Scientist: The target is methyltransferase type 12 from Spirochaetia, possibly a single domain of it: MRGLPYYEESDYHRYLLSPARRDLFPVDPILDAIEWRGNENVLDFGMGNGYFLSGLLRRTAPNGHVWGAESQELLIDYILRKKVKEDIERFTPFYVERTEHPLLPDWIPMMDIIFCSIVLSTFADPTLPIKSVGRAMKPAGKILIVDWERVEAPSGPALVQKMSLDRMKFCINEAGCRIMKEWKINPYLYGLVIEKDPELFEERHFQDAVEN

The starting antibody Fv, with its heavy chain (HC) and light chain (LC) each numbered sequentially, is: VH: DVQLQESGPSLVKPSQTLSLTCSVTGDSVSSGYWSWIRKFPGNRLEYMGYVLANGSTIYNPSLKSRISITRDTSKNQYYLDLNSVTTEDTATYYCANFLLNYWGQGTLVTVSA VL: DIVLTQSPATLSVTPGNSVSLSCRASQSVFFLLHWYQQKSHESPRLLIKAADELASGIPSRFSGSGSGTDFTLSINSVETEDFGMYFCQQQLSGPFTFGGGTKLEIK

Colleague: Every structure and outcome here is a computed prediction, not an assay result.

Scientist: Is the HC L52I and HC T57D variant predicted to improve on the starting baseline?

Colleague: No, a step backward. HC L52 rests against target H65 and W67, whereas isoleucine keeps only H65. HC D57 grazes target P109, and elsewhere HC P61 gains contact with target D106 and W107 while LC S93 loses W107. Isoleucine branches nearer the backbone and may fit less well, but either edit could be responsible.

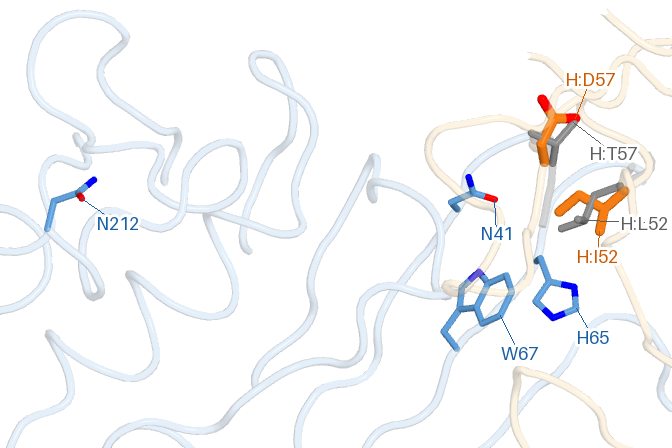
HC L52I and T57D near target N41, H65 and W67, with old side chains gray, new ones orange and target residues blue. In every panel, a dashed line is a polar contact in that particular model; the text goes by what most predictions agree on, which may be fewer bonds.

Scientist: Give a verdict on LC F31W: tighter, looser or the same predicted binding?

Colleague: About the same. In this CDR-L1 position, phenylalanine lies against target L80 and R81 on a helix. Tryptophan keeps L80, hydrogen-bonds to its backbone and trades R81 for target I88. The gains and losses may cancel, so the baseline stays.

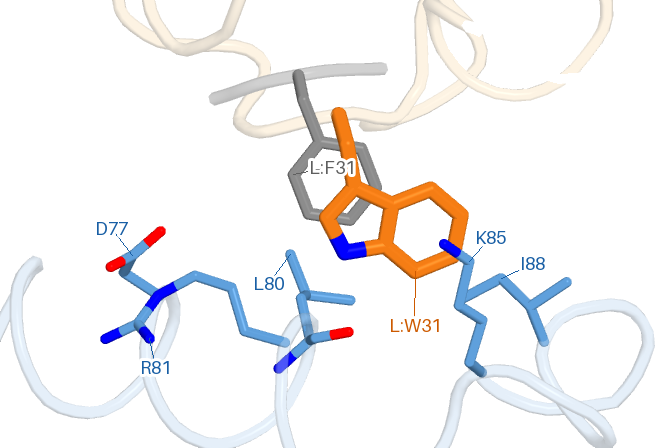
LC F31W beside target L80, R81 and I88.

Scientist: Would HC N54H with HC Y59S be expected to raise or lower binding?

Colleague: Lower it sharply, most likely. The variant has no reliable bound arrangement. In the baseline, HC N54 in CDR-H2 hydrogen-bonds to target N41 and the backbones of target N39 and N63, while HC Y59 makes no lasting contact. A bulkier histidine plausibly disrupts that network, though losing the tyrosine could also unsettle the loop.

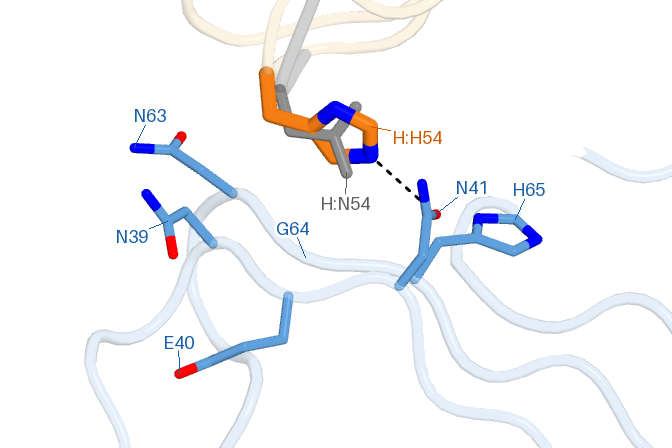
HC N54H among target N39, N41 and N63.

Scientist: Is LC G94P predicted to be an improvement?

Colleague: Yes, and it becomes the baseline. The CDR-L3 glycine makes a backbone hydrogen bond to target W107. Proline instead sits against that residue, while LC S93 loses touch with it, and HC Y33 and F98 gain contact with target E89. Proline's ring suits an aromatic neighbor and may also stiffen the loop.

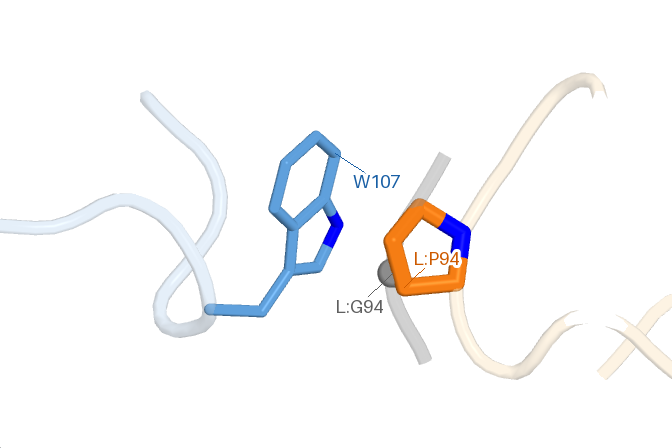
LC G94P next to target W107.

Scientist: What is the predicted verdict on HC Y50S with HC G55T?

Colleague: Looser, so neither is kept. HC Y50 only brushes target W67, and serine loses even that. HC position 55 has no stable contact either way. HC K64 gains a hydrogen bond to target D106's backbone, while HC F98 loses target E89. These small shifts explain little; the tyrosine or glycine may support CDR-H2's shape.

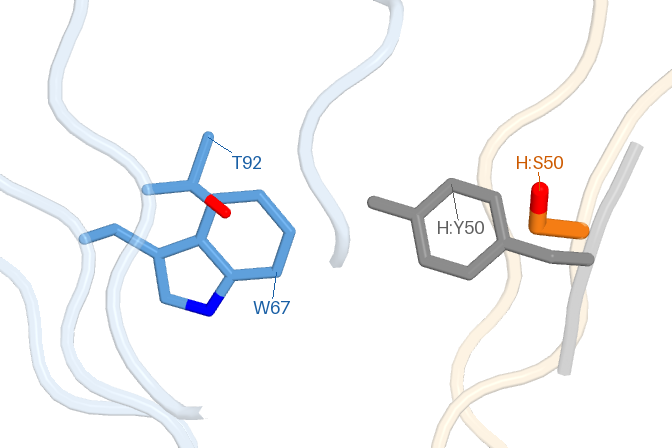
HC Y50S near target W67 and T92.

Scientist: Should we expect LC F30L to raise or lower binding?

Colleague: Raise it, most likely, giving a new baseline. The CDR-L1 phenylalanine spans target E73, I76, D77 and L80 along the helix, whereas leucine meets just I76 and D77. HC L99 also replaces HC F98 against target E89. The smaller footprint offers no obvious reason for the gain.

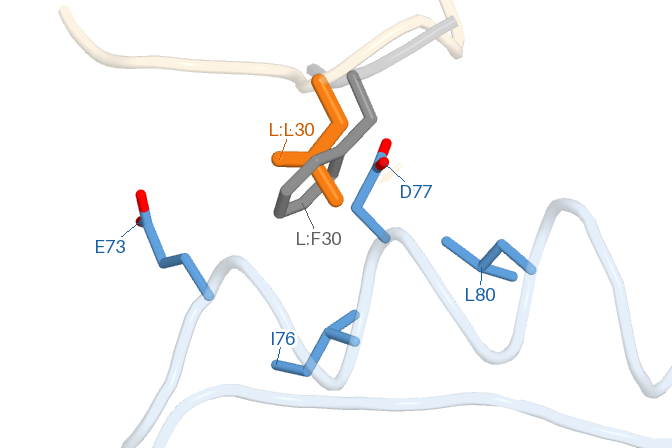
LC F30L along target E73, I76, D77 and L80.

Scientist: Is the HC L99R and LC S93T variant predicted to beat the baseline?

Colleague: Yes, and both edits carry forward. HC L99 in CDR-H3 leans on target E89, while arginine forms salt bridges with target D87 and E89. LC T93 lightly meets target W107, where serine had no regular contact. LC F31 also gains target V84, and LC L30 loses target I76. A positive charge suits that acidic loop, but the credit belongs to the pair.

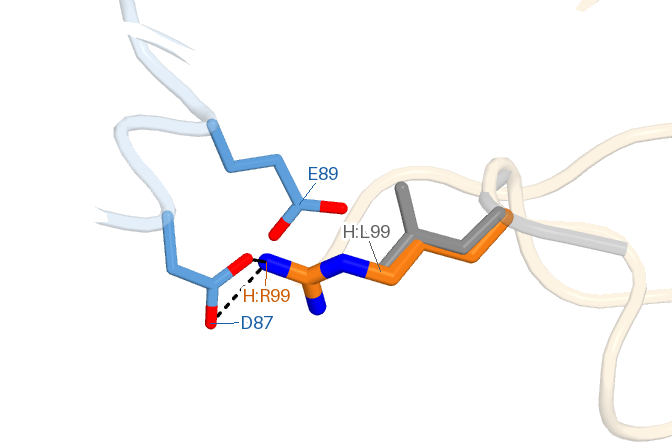
HC L99R facing target D87 and E89.

Scientist: Tighter, looser or the same for LC S28T with LC F31N, as modelled?

Colleague: Looser, and both are dropped. LC F31 covers target L80, R81 and V84, but asparagine only skims V84. LC position 28 loses its faint contact with target E73. LC L30 and L32 shift along the helix, and HC Y33 loses target E89 and R90. A small polar side chain probably covers this largely nonpolar patch poorly, although that edit isn't isolated.

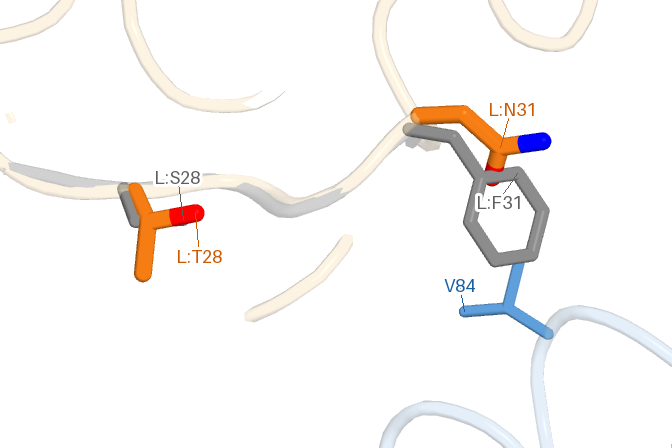
LC F31N and S28T with target V84, the old binder overlaid on the new pose.

Scientist: Would HC S31N with HC F98H be expected to raise or lower binding?

Colleague: Neither; it would likely stay similar, so the baseline stands. Before and after, HC position 31 only grazes target N63, and HC position 98 only grazes target E89. Such marginal contacts probably give the edits little influence.

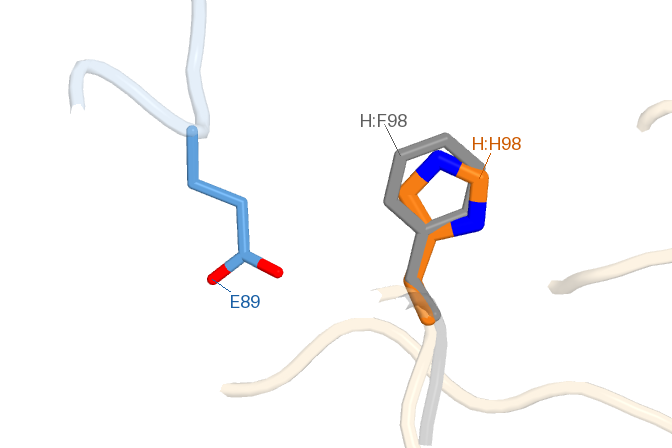
HC F98H near target E89.

Scientist: Is HC R99N with LC L30F predicted to be an improvement?

Colleague: No, roughly equal, and neither is kept. Asparagine gives up both salt bridges and scarcely reaches target E89. LC L30 touches only target E73 in this baseline, while phenylalanine adds I76, D77 and L80, and LC L92 also meets L80. The wider packing might offset the lost charge, or the salt bridges may matter less than they appear to.

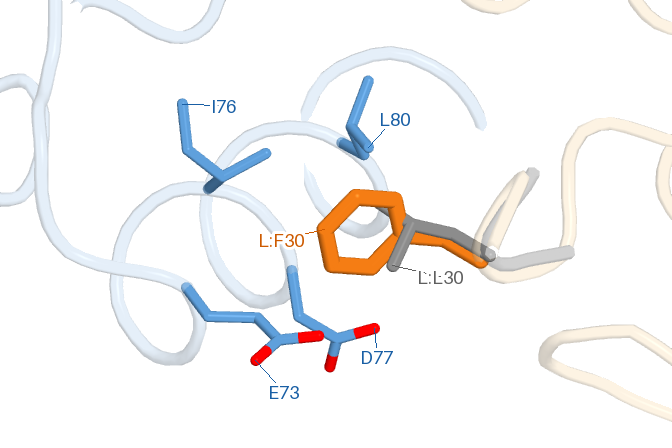
LC L30F beside target E73, I76, D77 and L80.

Scientist: And the predicted verdict on LC L30Y alone?

Colleague: About the same, so leucine stays. Tyrosine replaces simple contact with target E73 by a hydrogen bond and lies across target I76, D77 and L80, with LC L92 again reaching L80. As with phenylalanine, touching more of this helix brings no evident advantage.

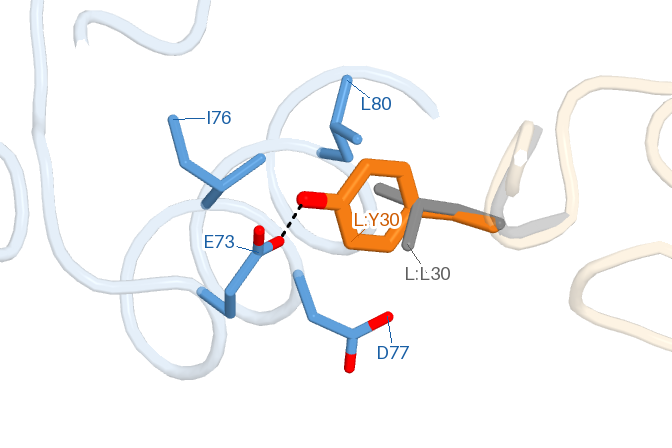
LC L30Y with target E73, I76, D77 and L80.

Scientist: Would HC I58Y be expected to raise or lower binding?

Colleague: Probably neither. The CDR-H2 isoleucine sits against target W67, and tyrosine contacts target W107 instead. Exchanging one tryptophan for another seems an even trade, and the baseline holds.

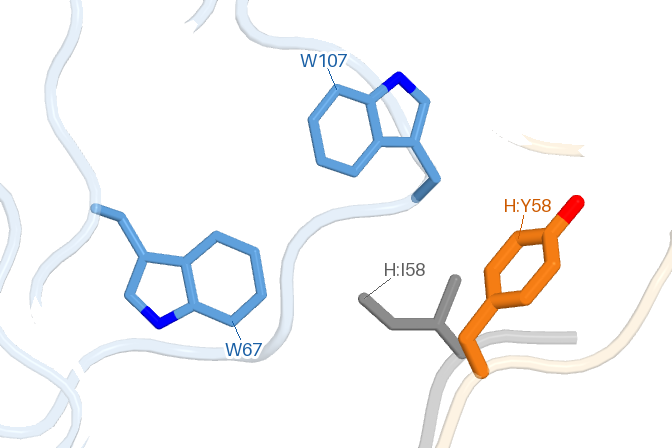
HC I58Y with target W67 and W107.

Scientist: Is HC L52R predicted to improve on the baseline?

Colleague: No, a large step backward. Leucine nestles against target H65 and W67 on a strand, but with arginine no dependable pose emerges. A long, charged side chain probably cannot settle in that space. Together with the isoleucine variant, this suggests that both shape and nonpolar character matter there.

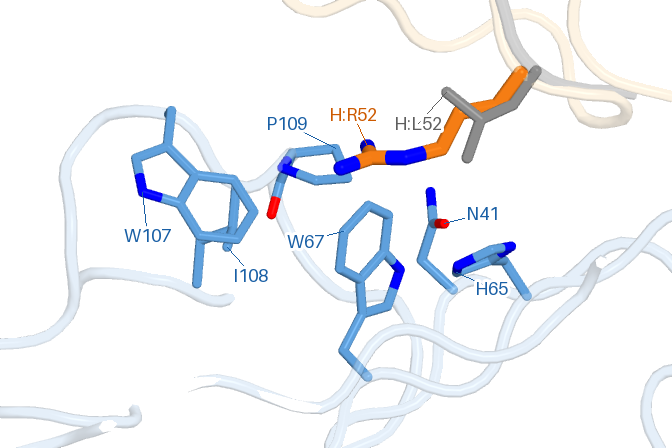
HC L52R near target H65 and W67, with the variant overlaid on the earlier design's pose.

Scientist: What about HC I58F: predicted tighter, looser or the same?

Colleague: Much the same, so isoleucine remains. Phenylalanine makes the same switch from target W67 to W107 as tyrosine, suggesting that the hydroxyl contributes little.

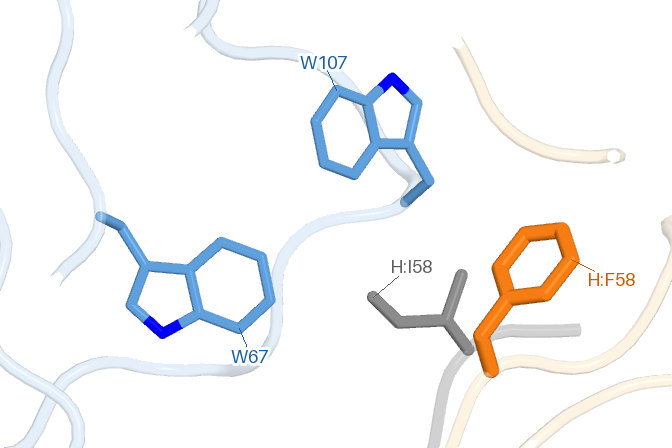
HC I58F with target W67 and W107.

Scientist: Would LC L32V be expected to raise or lower binding?

Colleague: Neither, most likely, and the baseline is unchanged. The CDR-L1 leucine presses against target L80, which the shorter valine only just reaches. That contact seems to contribute little, perhaps because LC F31 also covers L80.

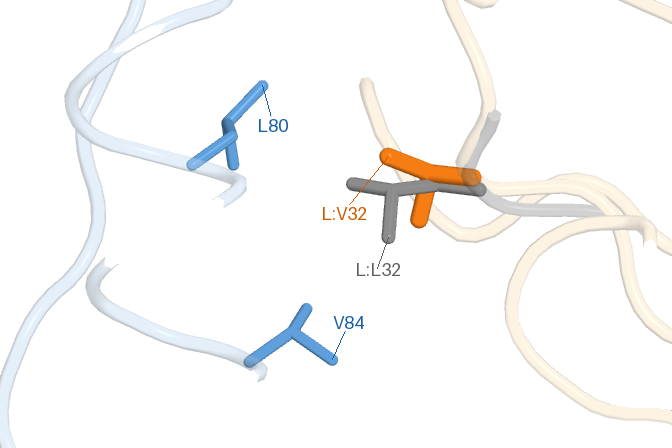
LC L32V near target L80 and V84.

Scientist: Which design is best overall?

Colleague: The one carrying HC L99R with LC F30L, S93T and G94P. It is predicted to bind far better than the start, with a confidently modelled interface: VH: DVQLQESGPSLVKPSQTLSLTCSVTGDSVSSGYWSWIRKFPGNRLEYMGYVLANGSTIYNPSLKSRISITRDTSKNQYYLDLNSVTTEDTATYYCANFRLNYWGQGTLVTVSA VL: DIVLTQSPATLSVTPGNSVSLSCRASQSVLFLLHWYQQKSHESPRLLIKAADELASGIPSRFSGSGSGTDFTLSINSVETEDFGMYFCQQQLTPPFTFGGGTKLEIK

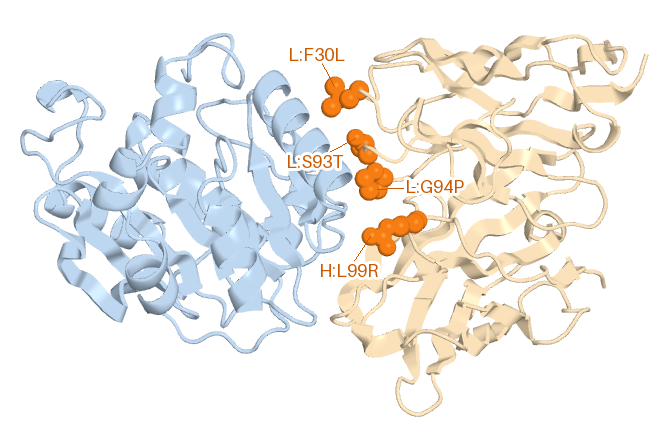
The whole final complex, with the target pale blue, the binder pale orange and side chains that differ from the start as orange spheres.

Scientist: So what does this target want from a binder?

Colleague: The predictions favor keeping CDR-H2's close fit: leucine at HC 52 against target H65 and W67, and asparagine at HC 54 bonding to target N39, N41 and N63. HC S56 and Y33, never edited, add hydrogen bonds to target N41 and H65 respectively.

They also favor proline at LC 94 against target W107, an aromatic at LC 31 over target L80, and leucine at LC 30, although aromatics there do comparably in later variants. Arginine at HC 99, paired with LC T93, suits target D87 and E89 without being shown to be essential. HC 58 accepts isoleucine or an aromatic, and LC 32 leucine or valine.

Above all, they argue against arginine at HC 52. Judging from paired edits, also avoid histidine at HC 54, isoleucine at HC 52, asparagine at LC 31, and replacing HC Y50 and G55 together.